A tyrosine on a helix of the target, a CoA-binding protein from unclassified Chloroflexota, formed the landmark of the binding site, where side chains from both helices of a 78-residue minibinder converged. All structures and binding effects described here, however plausible, were computed rather than measured.

Target sequence: MTTQIIDETIQEAVDNKVWALVGASTNPDKYGNIILHNLTNAGYKVYPINPNAQEIDGIPCYPNLSALPEKPSVVDFVVPAKLSIPFLEETARLGISVVWFQPGAESPENIGKAQELGLKVIHNTCAMVEKSRRNWQ

Starting binder sequence: SDELEEVLIDLYLAPVFFIQNIEFLREKLRKASKGNPSKRRRIRREMRRVLRKFVKKLRIIRRRLRRVLDDDDDDDDD

Predicted starting complex, target first:
Amino acid sequence: MTTQIIDETIQEAVDNKVWALVGASTNPDKYGNIILHNLTNAGYKVYPINPNAQEIDGIPCYPNLSALPEKPSVVDFVVPAKLSIPFLEETARLGISVVWFQPGAESPENIGKAQELGLKVIHNTCAMVEKSRRNWQ
Amino acid sequence: SDELEEVLIDLYLAPVFFIQNIEFLREKLRKASKGNPSKRRRIRREMRRVLRKFVKKLRIIRRRLRRVLDDDDDDDDD
Repeated sequence: MTTQIIDETIQEAVDNKVWALVGASTNPDKYGNIILHNLTNAGYKVYPINPNAQEIDGIPCYPNLSALPEKPSVVDFVVPAKLSIPFLEETARLGISVVWFQPGAESPENIGKAQELGLKVIHNTCAMVEKSRRNWQ
Repeated sequence: SDELEEVLIDLYLAPVFFIQNIEFLREKLRKASKGNPSKRRRIRREMRRVLRKFVKKLRIIRRRLRRVLDDDDDDDDD
């Protein structure tokens, strides 16, 4: 994948304002909380996905992607890589085309699985910074 | 453990977030006109803020990591 294709995929992702965040957290010390608030404060509609929470800081939280009230354009992952696999199959099944593995959440296995499913993969770059870089004036 | 893996994600993400932020701000500073010193000062202030947040985040992650590792080793004594 060339640098231009990766850059265009990132641009497409940040231009679409409806995201799901797998690994969203009630704990403000975890990046699953920080990312949720960073994107929400920037005007994104972010659906938190965490089977262990019913809401996060007043935002309704969902157990899986199938439970969402609308289809997100991007599924953003901040969970251990092994836990992402069932969500990748669900992502593809729902016709969502872009997945983003936050730094530390990717592995050769989950990247390979996402590519096998035909998903566009973003990894090794932080969504919070790419959003800022591409929307800053 | 799953707890350890979660801490390791944040330990990996924090430096990447910091480096990318600083590189972005350095580019903005380089592009800012020398005839606009107030804009350049705001960017430098933001860079210092990003550094302070990073140092604080590392201290929090160290505490979380120590707790997880101490739990794993805590059948020993002393």

In the starting model, this tyrosine, Y31, was surrounded by binder residues D10, L13, A14 and F17 from helix 1 and K57 from helix 2. Binder helix 1 ran from target P80 and K82, past the P103 loop, to W136, while helix 2 lay against target D29.

## Variant 1: K28R+R64L

The K28R+R64L variant was predicted to bind on par with the starting design, which was retained. At position 28 in binder helix 1, arginine rested on target W136 as lysine had. In helix 2, L64 gave up the hydrogen bond from R64 to the target D29 backbone and only grazed K30. Binder D10 also lost its hydrogen bond to the Y31 backbone, suggesting that neither bond was indispensable here.

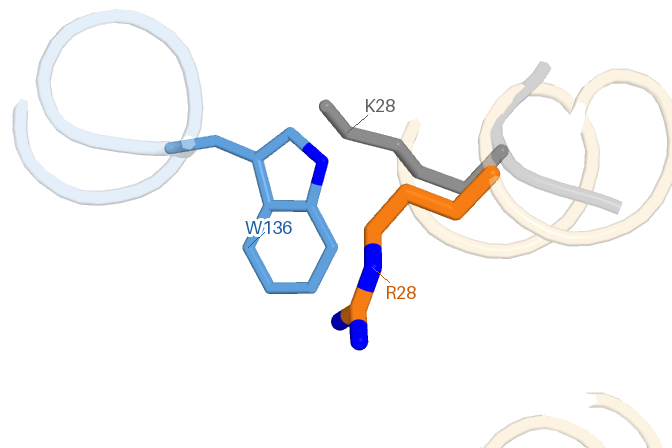
K28R beside target W136, with the old side chain in gray, the new one in orange and the target in blue. In every panel, a dashed line is a polar contact in that particular model; the text counts only contacts that most of the models share.

## Variant 2: A14M+F17L

A14M+F17L made predicted binding far worse and was discarded. In helix 1, A14 had touched target Y31, while F17 had lain against Y31, C126, M128 and V129. The variant could not be placed reliably on the target. Methionine may have crowded the tyrosine, or leucine may have underfilled the hydrophobic patch, but their effects were not separated.

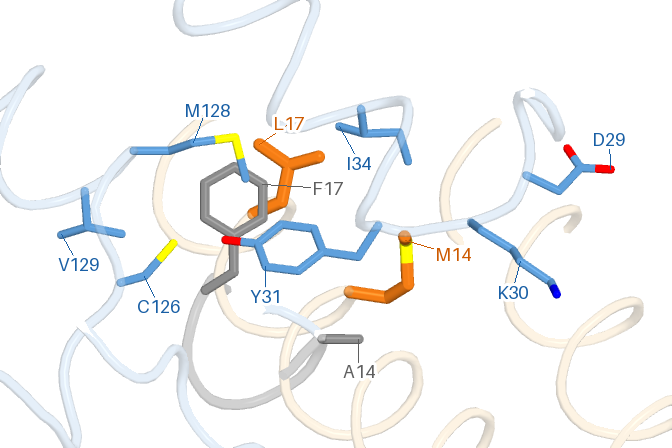
A14M+F17L with target Y31, C126, M128 and V129.

## Variant 3: D10Q

With D10Q in place, predicted binding fell sharply, and the starting design was kept. The helix 1 aspartate had contacted target Y31 and hydrogen-bonded to its backbone, whereas the variant gave no dependable binding geometry. A short, negatively charged side chain may suit this spot beside target K30 better than a longer, neutral amide.

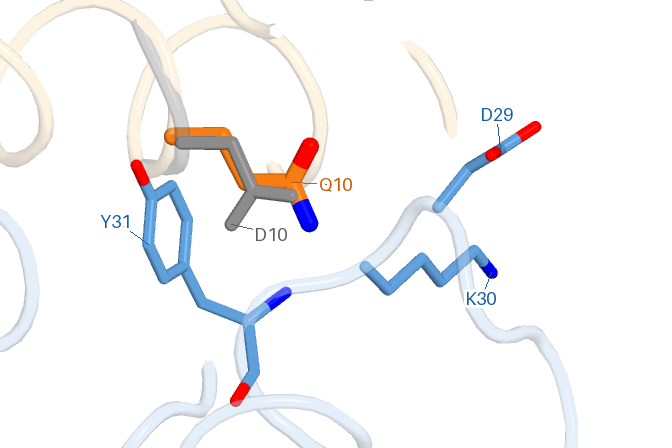
D10Q overlaid on the earlier design's pose, with target D29, K30 and Y31.

## Variant 4: E6I+F24L

Modelled binding of the E6I+F24L variant was far weaker than that of the start, and neither mutation was kept. Toward opposite ends of helix 1, E6 had formed a salt bridge with target K30 and touched P80, and F24 had covered S132, R133 and W136. The new arrangement was uncertain. Isoleucine cannot form a salt bridge and leucine offers less surface than phenylalanine, so either could have contributed.

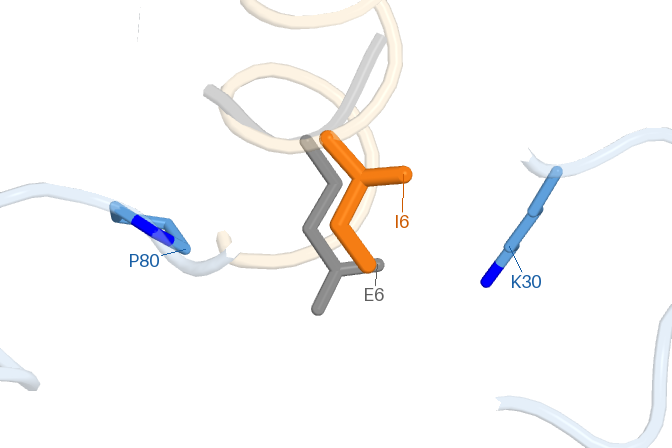
E6I superimposed on the earlier design's pose, near target K30 and P80.

## Variant 5: L13M

L13M made no appreciable difference to predicted binding, so leucine stayed. From the middle of helix 1, L13 had contacted target Y31 and P103. Methionine kept Y31 and reached I35, Q102 and C126, but left P103. The flexible side chain appeared to exchange one adequate fit for another.

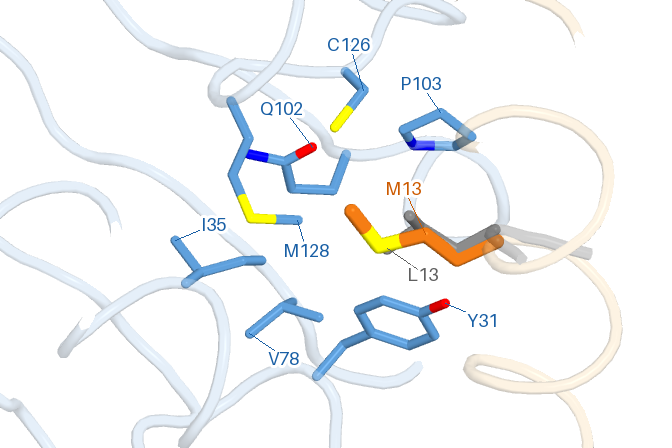
L13M among target Y31, I35, Q102, P103 and C126.

## Variant 6: Y12K

With Y12K, predicted binding rose, and this variant became the best design so far. The helix 1 tyrosine had lain across target P103 and G104, while lysine touched only G104. The reduced contact did not explain the gain. Lysine may have suited a partly exposed helical position better, given its charge and greater tendency to form helices.

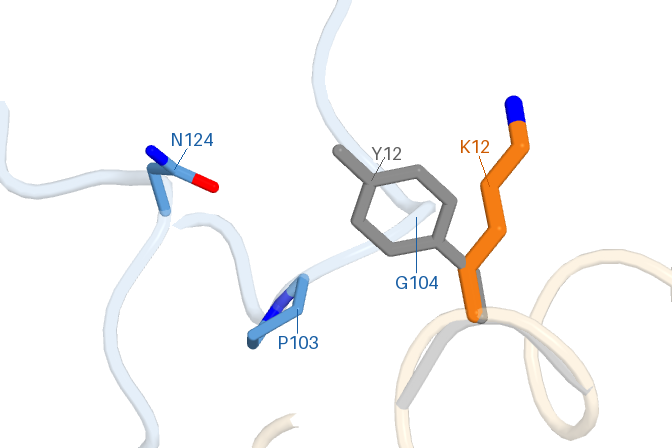
Y12K next to target P103, G104 and N124.

## Variant 7: L13M

On the Y12K background, the L13M variant had computed binding comparable to that of the best design so far and was not adopted. Methionine preserved the leucine's contacts with target Y31, Q102 and P103 and added I35 and C126. The cost of ordering a more flexible side chain may have offset this wider reach.

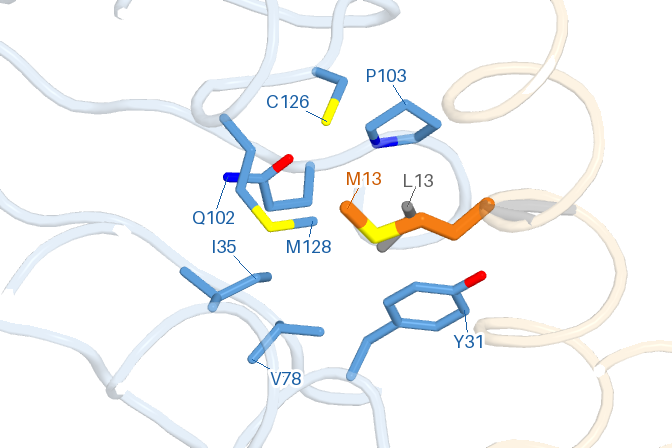
L13M with target Y31, I35, Q102, P103 and C126.

## Variant 8: K28R

K28R alone left predicted binding essentially unchanged and was set aside. Both lysine and arginine leaned on target W136. Each offers a long, positively charged side chain that can lie along an aromatic ring, which probably made them interchangeable.

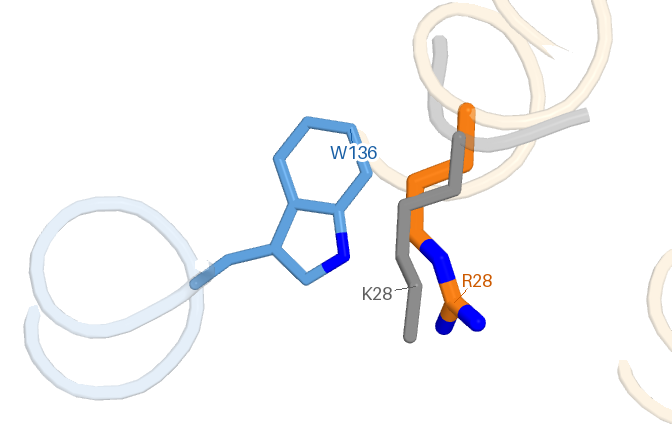
K28R against target W136.

## Variant 9: R63N

With R63N in place, modelled binding stayed level, and arginine was retained. Neither residue at this helix 2 position made a lasting contact with the target, consistent with a side chain that contributed little to the interface.

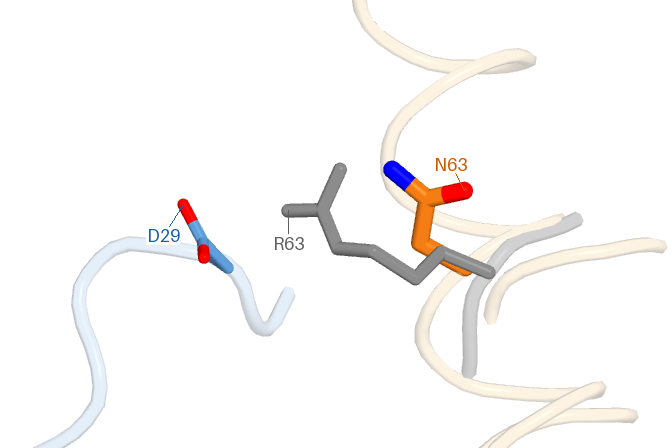
R63N shown with target D29.

## Variant 10: D10Q+F24L

The D10Q+F24L variant was predicted to bind more weakly than the best design so far and was dropped. Q10 still touched target Y31 but lacked the backbone hydrogen bond, while L24 kept the contacts with target S132, R133 and W136. Binder E6 also disengaged from target K30 and P80. The earlier D10Q result made glutamine a likely contributor, although F24L was never tested alone.

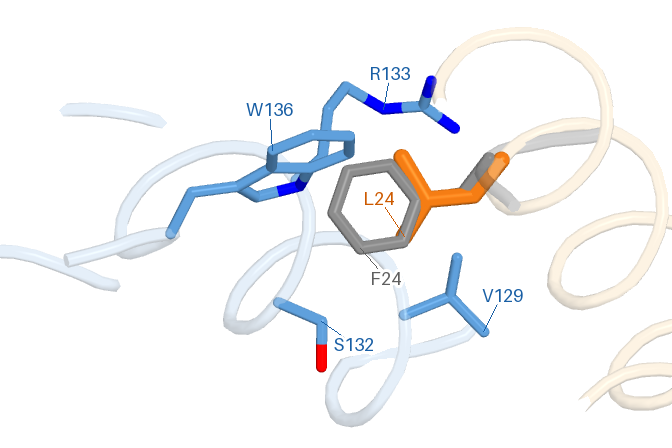
F24L with target V129, S132, R133 and W136.

## Variant 11: I9D+L13A

I9D+L13A greatly worsened predicted binding and was rejected. In helix 1, I9 had nestled against target V78, V79, P80 and G104, and L13 against Y31, Q102 and P103. No trustworthy placement emerged for the variant. Putting a charge against a nonpolar surface while shortening its hydrophobic neighbour plausibly disrupted the core of the interface, though the share of each mutation was unknown.

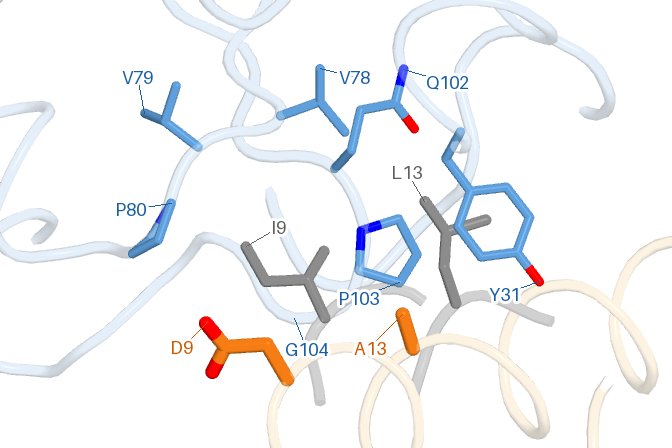
I9D+L13A with target Y31, V78, V79, P80, P103 and G104.

## Variant 12: D10E+K28P

With D10E+K28P, computed binding dropped steeply, and the pair was not carried forward. E10 preserved the contact and backbone hydrogen bond with target Y31, and both it and binder R64 now touched K30. P28 had no stable target contact, and binder F24 lost target S132 and W136. These losses suggested that proline, which lacks a backbone amide hydrogen, distorted the end of helix 1, but a cost from D10E could not be excluded.

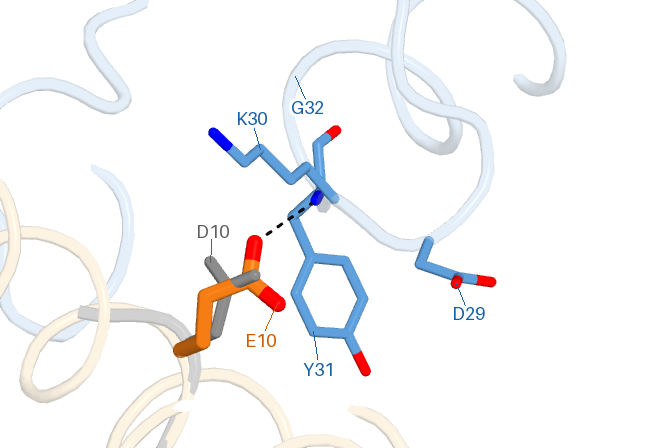
D10E beside target D29, K30, Y31 and G32.

## Variant 13: K56R+K57M

Predicted binding of the K56R+K57M variant was stronger than that of the best design so far, and both helix 2 mutations were carried forward with Y12K. Position 56 made no persistent target contact before or after. M57 stayed against target Y31 but lacked the lysine's hydrogen bond to the D29 backbone, and binder R64 gained contact with target K30. Uncharged methionine may have been a better partner for the tyrosine ring, although neither mutation was isolated.

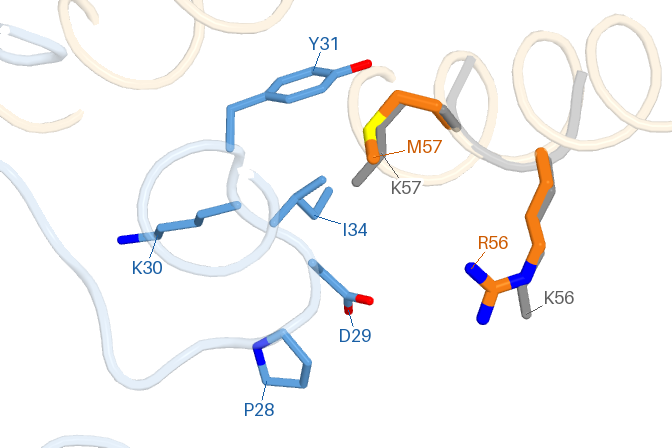
K56R+K57M with target D29, K30, Y31 and I34.

## Variant 14: Q20K+K28F

Q20K+K28F worsened modelled binding and was discarded. In helix 1, Q20 had hydrogen-bonded to target T125 and the C126 backbone; lysine remained against T125 and V129 but made neither bond. F28 kept the contact with target W136, joined by binder L25, while binder F17 lost Y31 and F24 lost S132. Binder R64 no longer held its charge near target K30. Losing the glutamine's amide, which can both donate and accept hydrogen bonds, was a plausible cause, but K28F may also have mattered.

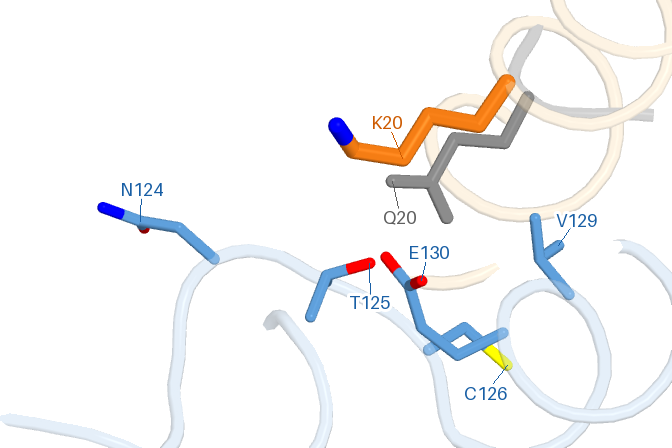
Q20K near target T125, C126 and V129.

## Variant 15: L13M

With L13M added to Y12K+K56R+K57M, predicted binding held steady, and leucine was again retained. Methionine maintained the contacts with target Y31, Q102 and P103 and extended to C126. Across these backgrounds, the site seemed to accept either hydrophobic side chain.

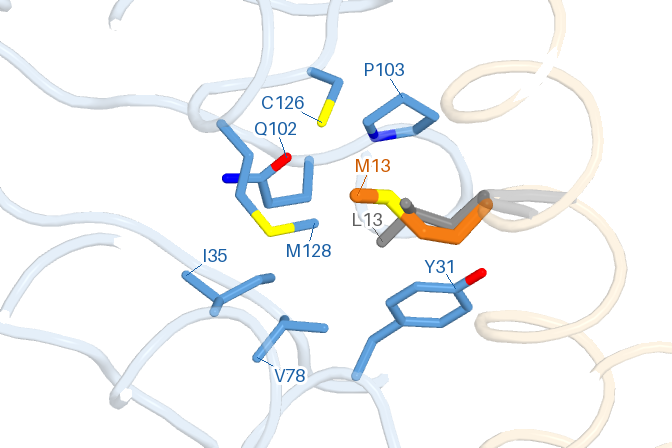
L13M alongside target Y31, Q102, P103 and C126.

## Variant 16: A14S

The A14S variant was expected to bind about as well as the best design so far and was not adopted. Serine kept the alanine's contact with target Y31 and added a hydrogen bond to it. That bond may only have repaid the cost of removing water from the hydroxyl group.

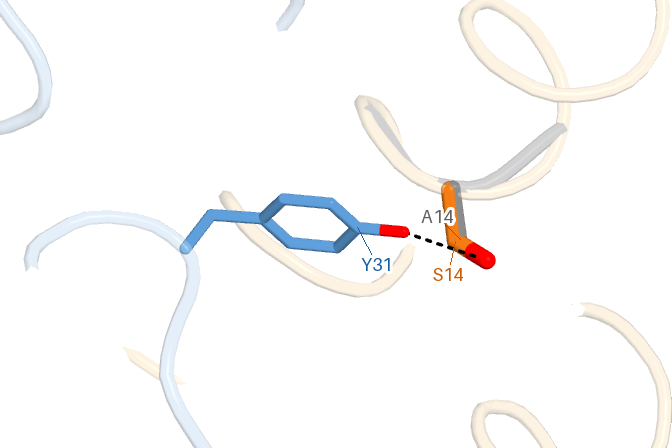
A14S beside target Y31.

## Variant 17: K28R

K28R, now combined with Y12K+K56R+K57M, made predicted binding neither better nor worse, so lysine remained. Arginine again took over the contact with target W136, and its broader charged group offered no evident advantage.

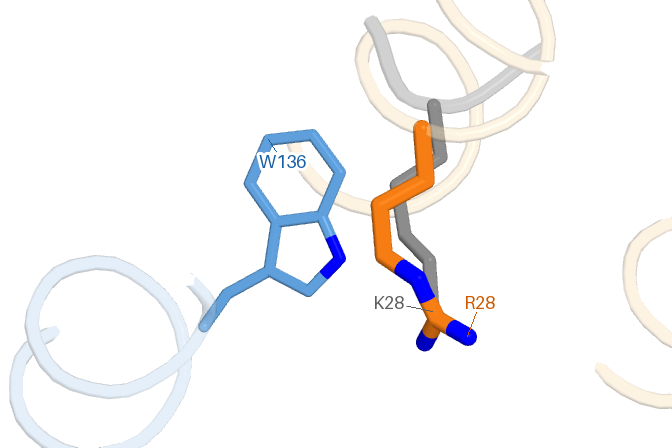
K28R next to target W136.

## Variant 18: K12Q

With K12Q in place, computed binding stayed level, and K12 was kept. Glutamine touched target G104 as lysine had, although binder D2 lost a salt bridge with target K82. The earlier benefit of Y12K therefore probably owed less to positive charge than to replacing the aromatic ring with a flexible polar side chain.

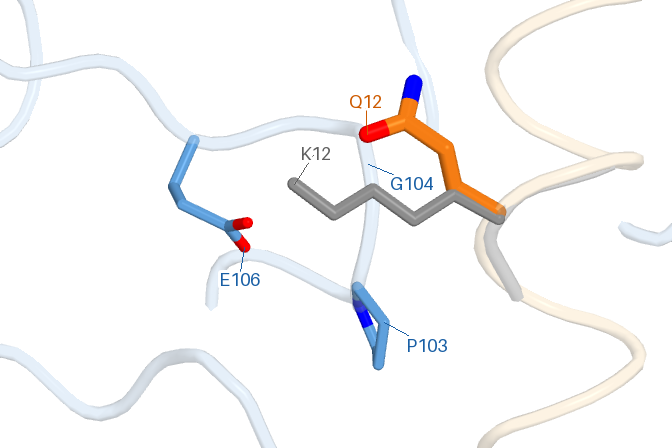
K12Q with target P103, G104 and E106.

## Final design and target preferences

The best design overall carried Y12K+K56R+K57M. It was predicted to bind better than the start, and its interface was modelled with confidence.

Final binder sequence: SDELEEVLIDLKLAPVFFIQNIEFLREKLRKASKGNPSKRRRIRREMRRVLRKFVRMLRIIRRRLRRVLDDDDDDDDD

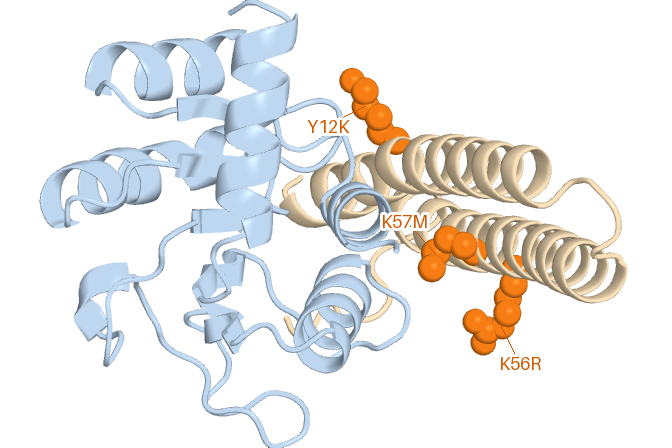
The final complex, with the target in pale blue, the binder in pale orange and the Y12K+K56R+K57M side chains as orange spheres.

The predictions favored a hydrophobic face along binder helix 1: I9 against target V78 to P80, leucine or methionine at 13 between Y31 and P103, F17 against Y31, C126, M128 and V129, and F24 against S132, R133 and W136. Polar binder residues flanked this face, with D10 bonded to the target Y31 backbone, Q20 to T125 and C126, and D2, E6 and E27 paired with target K82, K30 and R133, respectively. Support for the side chains at 6, 9, 17, 20 and 24 came only from contacts and paired mutations, and positions 2 and 27 were not varied.

Elsewhere on the binder, the models preferred lysine or glutamine to tyrosine at 12, and accepted alanine or serine at 14 and lysine or arginine at 28. They also favored M57 against target Y31, tested only together with R56. They argued against glutamine at 10 and against combinations that put charge into the hydrophobic face, shrank its side chains, removed the hydrogen bonds of Q20 or introduced proline into helix 1.